# Fitting a minibinder to a CRP/FNR family regulator

How can a small helical protein cover a stretch of leucines and isoleucines while accommodating the charged side chains around it? That is the problem posed by this site on a CRP/FNR family transcription regulator from Bacillaceae. All structures and binding effects described here are computed, not measured.

Target sequence: MNKLRLLSEISLFEEMPDHKLKEIDMITQMTTVKKGTLIYTPDTPVEVLYFLKQGQVRLYRVNEEGKQFTIDVLVDGNLFGETSSLSLSDDSTYAEAMTDSYICIVKQENMEAFLEDNPATALRLISLLTERLKELQNFSEKMALSDVKH

Starting binder, 66 residues: MDMSAEERLLIRFLIRLVNNGGRISEEERRRLIRIMERLIRRSDDPEFRRKMQDILDFFRRRFVRR

A model of the two together, with the target as the first chain:
Amino acid sequence: MNKLRLLSEISLFEEMPDHKLKEIDMITQMTTVKKGTLIYTPDTPVEVLYFLKQGQVRLYRVNEEGKQFTIDVLVDGNLFGETSSLSLSDDSTYAEAMTDSYICIVKQENMEAFLEDNPATALRLISLLTERLKELQNFSEKMALSDVKH
Amino acid sequence: MDMSAEERLLIRFLIRLVNNGGRISEEERRRLIRIMERLIRRSDDPEFRRKMQDILDFFRRRFVRR
């Protein structure tokens, strides 16, 4: 499968002209990860963004007793990543492939440099992230309202 | 064609929130609102202002109870 075609199927890059897709191609790496791979841990280098092209990825935290708390399970089309520049405390998040997965990897600084020249794409990214936050909020609210305590 | 420092900060903030399951402190919420208010004030683009206002209203309404 052609990398440029795979990039054009990511919602953020939808409808981009070919010369802009080639710019994205130059700053990204498409790769596969096997089920069980830790894509990142709290100790992994920061400021890398991932787009999940195909597969399933679990985000979770580990407390001091070693118990895992699942934050989210990502599916095709979801963006995830590491950023420490805005963290006010330790970021103890792990990302683990739950299936064999195909991901797009980009350094956050390179994506930001691209977005400086592409303001419509920057607004699109803000919108996509906000929609994801709405989904996370609605899911949490639904679980709280439907939860039956015993 | 420049992405403002505020837009960059907003994008980084939103990525972190998505990565932590949408958990936001009151302090973080206030910072996010201020960033968006500055973006709205500085923009001459009506489409950008309208879209940012919708997002701002979401954060004001949905996170008030936390």
């Amino acid at each position: 499968m052609n990398k440029l075609r795979l990039l054009s199927e990511i919602s953020l890059f939808e409808e981009m002209p070919d010369h802009k897709l080639k710019e994205i191609d130059m700053i990204t790496q498409m790769t596969t990860v096997k089920k069980g791979t830790l894509i990142y841990t709290p100790d992994t280098p920061v400021e890398v963004l991932y787009f999940l092209k195909q597969g399933q990825v679990r985000l979770y935290r580990v407390n001091e007793e070693g118990k895992q708390f699942t934050i989210d399970v990502l599916v095709d089309g979801n963006l995830f990543g590491e950023t420490s520049s805005l963290s006010l405390s330790d970021d103890s998040t792990y990302a683990e492939a739950m299936t064999d997965s195909y991901i797009c990897i980009v350094k956050q600084e390179n994506m930001e440099a691209f977005l400086e020249d592409n303001p419509a794409t920057a607004l699109r990214l803000i919108s996509l992230l906000t929609e994801r936050l709405k989904e996370l909020q609605n899911f949490s609210e639904k679980m709280a309202l439907s939860d039956v305590k015993h | 064609m420049d992405m403002s420092a505020e837009e960059r900060l907003l994008i980084r903030f939103l990525i972190r929130l998505v990565n932590n399951g949408g958990r936001i402190s009151e302090e973080e919420r206030r910072r996010l609102i201020r960033i968006m208010e500055r973006l709205i004030r500085r923009s001459d683009d009506p489409e950008f202002r309208r879209k940012m206002q919708d997002i701002l209203d979401f954060f004001r309404r949905r996170f008030v109870r936390r």

Each step alters the parent, meaning the best design so far. Changed residues always belong to the binder.

## 1. L9→I + N19→R

In helix 1, L9 grazes target L86, and N19 hydrogen-bonds to the backbone of target G81. What does L9→I + N19→R do?

Computed binding goes down, and the starting design remains the parent. The variant cannot be placed reliably. Arginine may be too long for the space beside target G81, though neither change is tested alone.

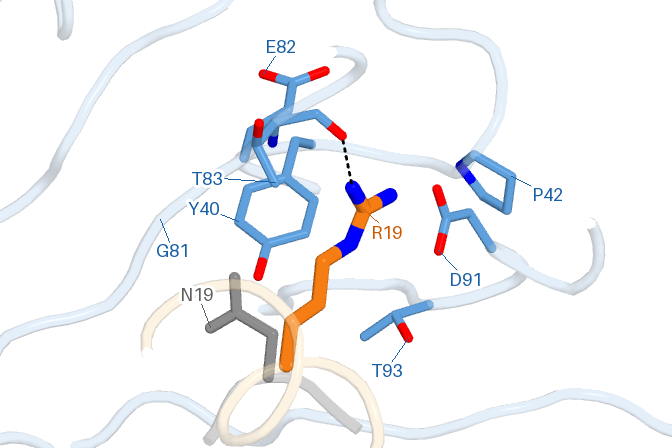
N19→R near target G81 and E82, with the old side chain gray, the new one orange and target residues blue. In every panel, a dashed line is a polar contact in that particular model; some don't hold up in repeat predictions, and the text doesn't count them.

## 2. R16→H

R16, in helix 1, lies against target L86 and S87. How does R16→H fare?

Predicted affinity is higher, making this the parent. Histidine only brushes target S87, but binder I15 now reaches target L79, and binder N19 meets target L59 and F80. The shorter side chain may let its neighbors settle closer.

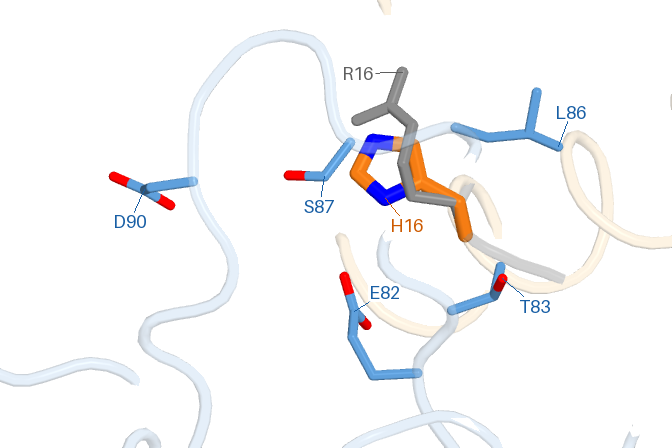
R16→H beside target L86 and S87.

## 3. L14→F

L14, in helix 1, rests on target I126 and L129. What follows from L14→F?

Computed binding goes down, so leucine stays. Phenylalanine adds target T130 and L133, while binder I15 loses target L129. The ring probably crowds the neighboring packing.

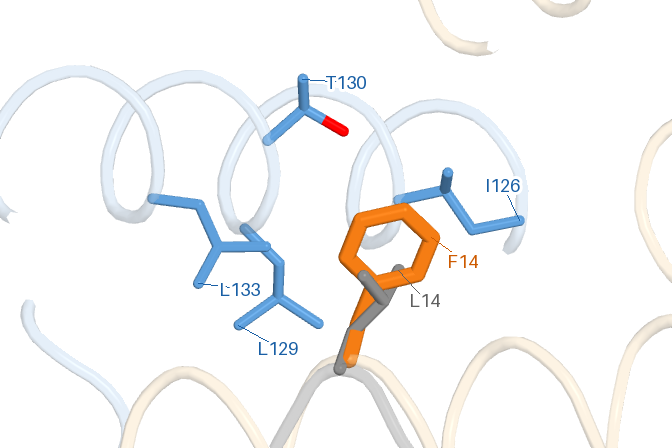
L14→F among target I126, L129, T130 and L133.

## 4. N19→S + E28→L

N19 touches target L59 and F80 and bonds to G81, while binder E28, in helix 2, skims target L88. What does N19→S + E28→L bring?

Computed binding goes up, and both changes carry forward. Serine keeps the hydrogen bond without the packing, leucine settles on target L88, and binder R12 gains a salt bridge to target E47. Either the compact donor or the added nonpolar contact could be responsible.

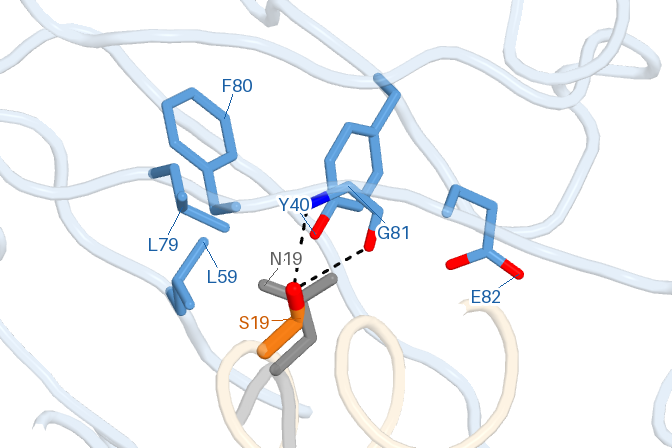
N19→S near target L59, F80 and G81.

## 5. K51→T + I55→A + R62→H

In helix 3, K51 contacts target L123 and I55 contacts target T130. Binder loop residue R62 makes a backbone hydrogen bond to target Q137. How does K51→T + I55→A + R62→H compare?

Predicted affinity is higher, and this becomes the parent. Threonine touches target L123 and S127, alanine retains T130, and histidine just grazes Q137. Smaller side chains may seat helix 3 better, but their contributions cannot be separated.

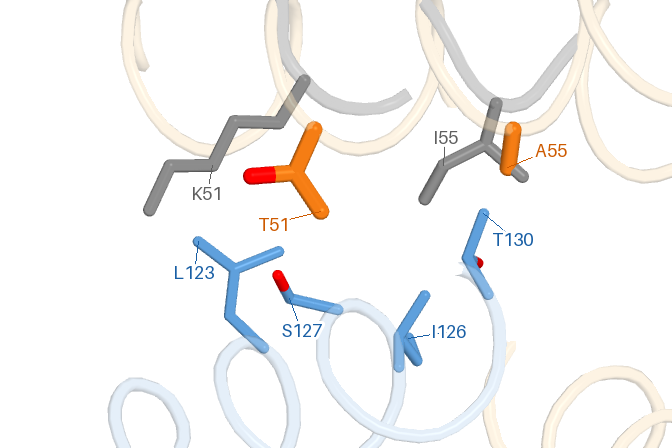
K51→T + I55→A facing target L123, S127 and T130.

## 6. R8→H + R12→E + L28→I

R8 and R12, in helix 1, form salt bridges with target E116 and E112, respectively. Binder L28 now only skims target L88. What happens with R8→H + R12→E + L28→I?

Predicted affinity is lower, and the parent stands. Both bridges vanish, and isoleucine finds no lasting contact. The glutamate hydrogen-bonds to target S85 and Q108 but sits near E112, so charge repulsion plausibly contributes.

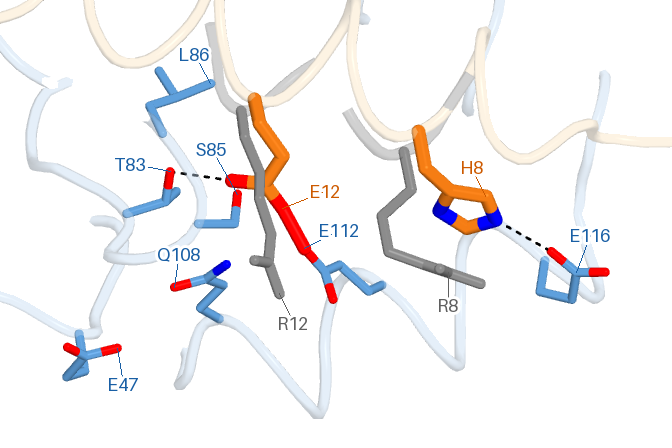
R8→H + R12→E near target S85, Q108, E112 and E116.

## 7. I15→M + V18→T

In helix 1, I15 meets target L49 and L129, and V18 meets target L129, R132 and L133. Where does I15→M + V18→T lead?

Computed binding goes down, and neither change is kept. The contacts persist, and methionine adds target L79, so they offer no clear explanation. Methionine's flexibility or threonine's hydroxyl among leucines could carry a cost.

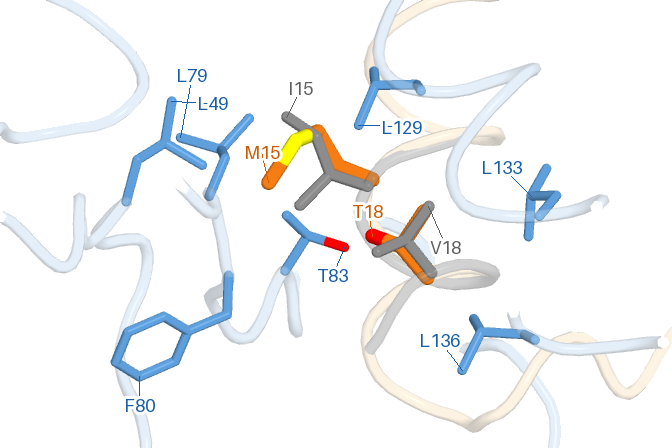
I15→M + V18→T among target L49, L79, L129 and L133.

## 8. R8→I + R12→V

Besides forming salt bridges, R8 leans on target E112, and R12 on target L86, Q108 and E112. What does R8→I + R12→V do?

Predicted affinity is far lower, so both arginines stay. Isoleucine contacts target E112 and L115, while valine hardly reaches the surface. Nonpolar packing apparently cannot replace the arginines' reach and charge.

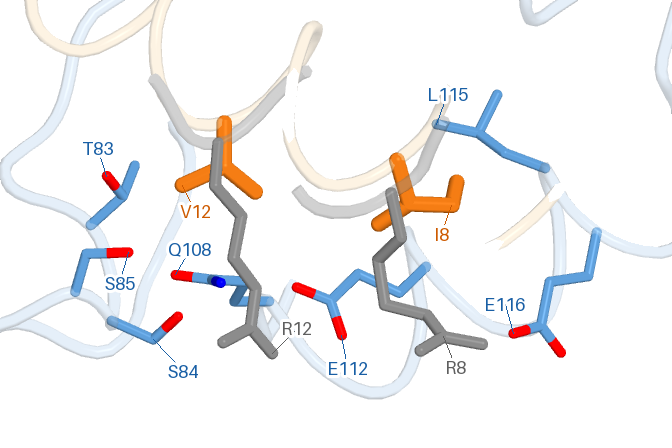
R8→I + R12→V near target E112, L115 and E116.

## 9. L17→K + F48→L

L17, in helix 1, sits against target L133, and F48, in helix 3, against target L123. How does L17→K + F48→L fare?

Computed binding goes down, leaving the parent in place. Both positions keep their partners. A charge beside target L133, or less bulk against target L123, may make the packing less favorable.

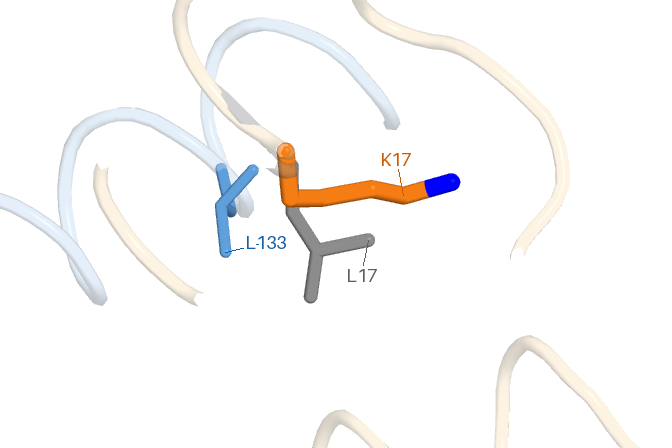
L17→K beside target L133.

## 10. F13→I + N20→G

In helix 1, F13 covers target L86, and N20 makes a backbone hydrogen bond to target R61. What comes of F13→I + N20→G?

Computed binding goes down sharply, and the pair is dropped. The hydrogen bond survives, but isoleucine scarcely reaches target L86. Lost aromatic packing or a helix loosened by glycine might explain the fall.

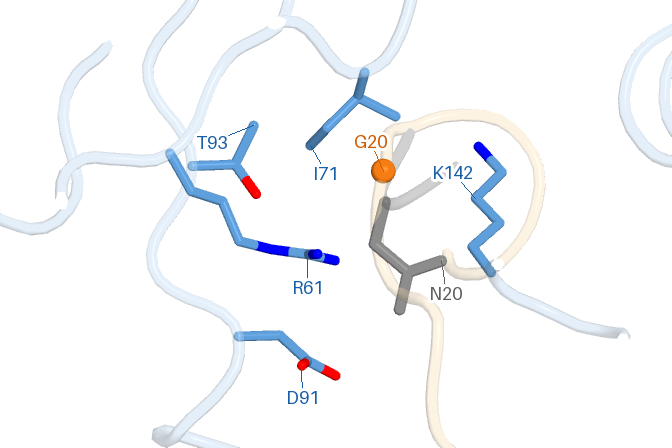
N20→G near target R61, D91 and T93.

## 11. R8→I + N20→S + F58→W

R8 pairs with target E116, and N20 bonds to target R61. F58, in helix 3, spans target L133, K134 and Q137. What about R8→I + N20→S + F58→W?

Predicted affinity is lower, and the parent holds. Serine and tryptophan preserve their contacts, but isoleucine gives up the salt bridge, and binder T51 loses target S127. The missing bridge is a plausible cause, consistent with steps 6 and 8.

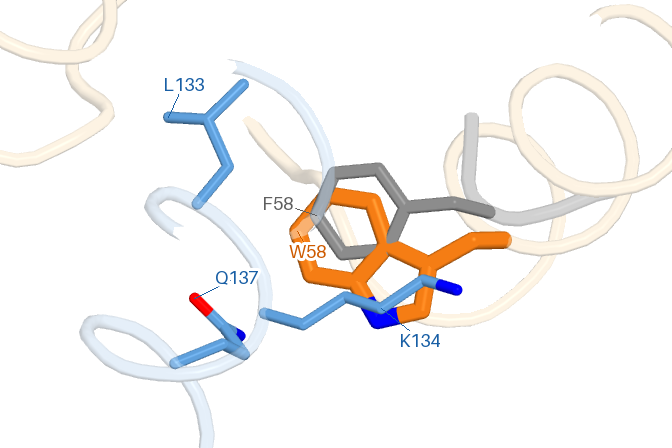
F58→W against target L133, K134 and Q137.

## 12. G21→S + R23→Q + F59→H

In the binder's loop, G21 brushes target I71 and L136, while R23 pairs with target D91 and lies against the like-charged target R61. Binder F59, in helix 3, touches target L133. How does G21→S + R23→Q + F59→H compare?

Predicted affinity is much lower, and none is kept. No dependable pose emerges. Losing the salt bridge, restricting the loop or putting a polar ring beside leucine could each contribute.

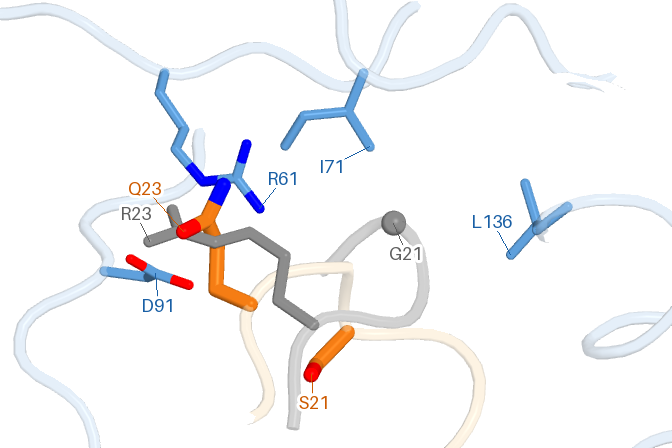
G21→S + R23→Q near target R61, I71, D91 and L136, with the variant overlaid on the parent's pose.

## 13. L17→H

L17 has target L133 as its packing partner. What does L17→H do by itself?

Computed binding goes down steeply, so leucine stays. The binder's placement becomes uncertain. Together with step 9, this suggests that the position needs a nonpolar side chain.

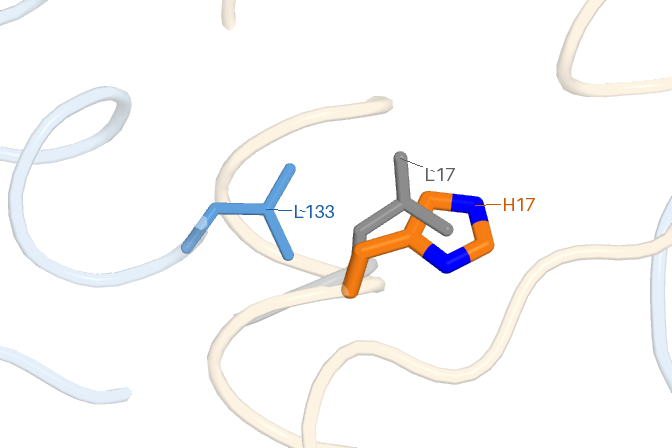
L17→H beside target L133.

## 14. S25→A

Loop residue S25 makes no consistent contact with the target. What follows from S25→A?

Predicted affinity is essentially unchanged, and the parent is retained. Binder I11 loses target L125, but alanine, like serine, stays off the interface, which probably explains the tolerance.

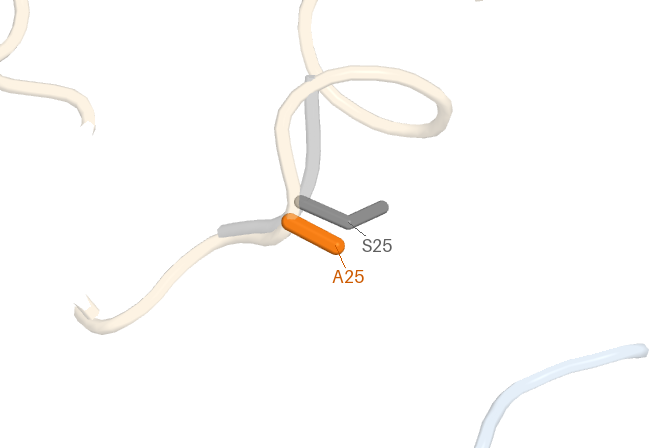
S25→A, with no target residue close enough to draw.

## 15. V18→L + F58→Y

V18 nestles against target L129, R132 and L133, and F58 against target L133, K134 and Q137. What happens with V18→L + F58→Y?

Predicted affinity is far lower, and both are discarded. Leucine loses target L129, and tyrosine keeps only target Q137. Extra bulk at position 18 or the new hydroxyl at 58 may disturb a close fit.

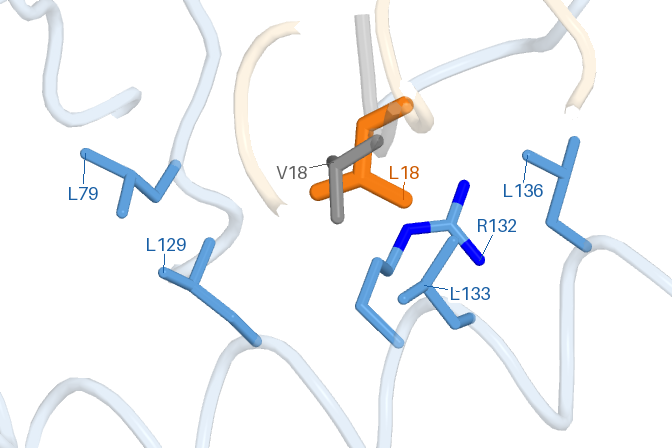
V18→L among target L129, R132 and L133.

## 16. R12→G + S19→G + G22→P

R12 pairs with target E112, S19 bonds to target G81, and binder loop residue G22 grazes target L133 and L136. Where does R12→G + S19→G + G22→P lead?

Computed binding goes down a long way, and the parent stays. Proline contacts target L136 and Q137, and binder N20 gains hydrogen bonds to target E82 and T93. The glycines, however, forfeit the salt bridge and the G81 bond, and may also destabilize helix 1.

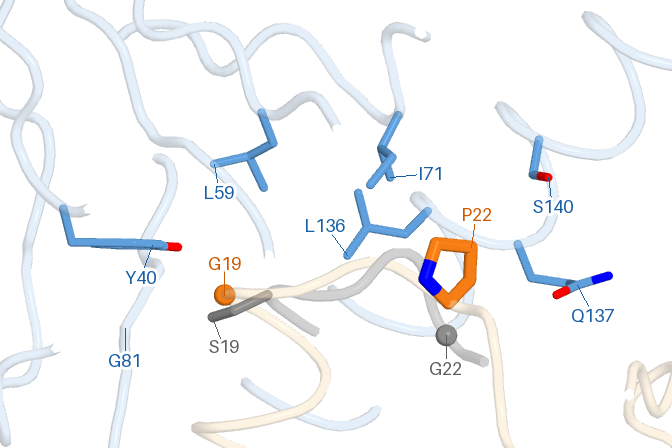
S19→G + G22→P near target G81, L136 and Q137.

## What this target wants

The best design comes from step 5 and carries R16→H + N19→S + E28→L + K51→T + I55→A + R62→H. Its predicted affinity is far higher than the starting binder's, and its interface is modelled with confidence.

Final sequence: MDMSAEERLLIRFLIHLVSNGGRISEELRRRLIRIMERLIRRSDDPEFRRTMQDALDFFRRHFVRR

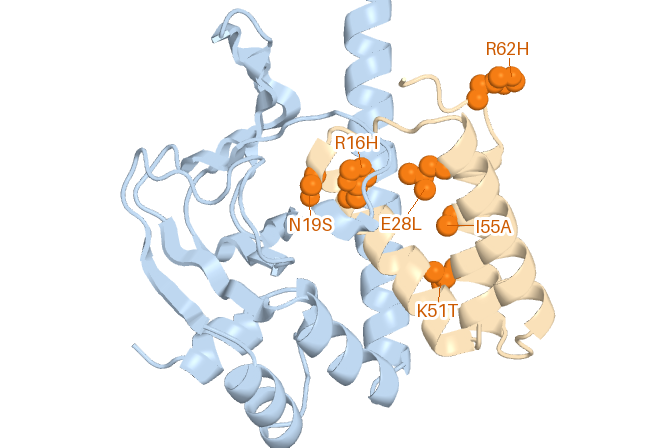
The final complex, with the target pale blue, the binder pale orange and side chains that differ from the start as orange spheres.

The predictions favor a closely fitted aliphatic face on helix 1, with binder I11, L14, I15, L17 and V18 covering target I126, L129 and L133. Binder phenylalanines 13, 48, 58 and 59 extend that packing. Around it, they favor arginines at 8 and 12 facing target glutamates, R23 paired with target D91, histidine at 16, and a compact donor at 19 for the target's G81 backbone. Small side chains appear to suit 51 and 55.

The clearest things to avoid, each tested alone, are phenylalanine at 14 and histidine at 17. Combined changes also argue against removing the salt bridges, adding bulk or polarity at 18 and 58, and putting glycine into helix 1.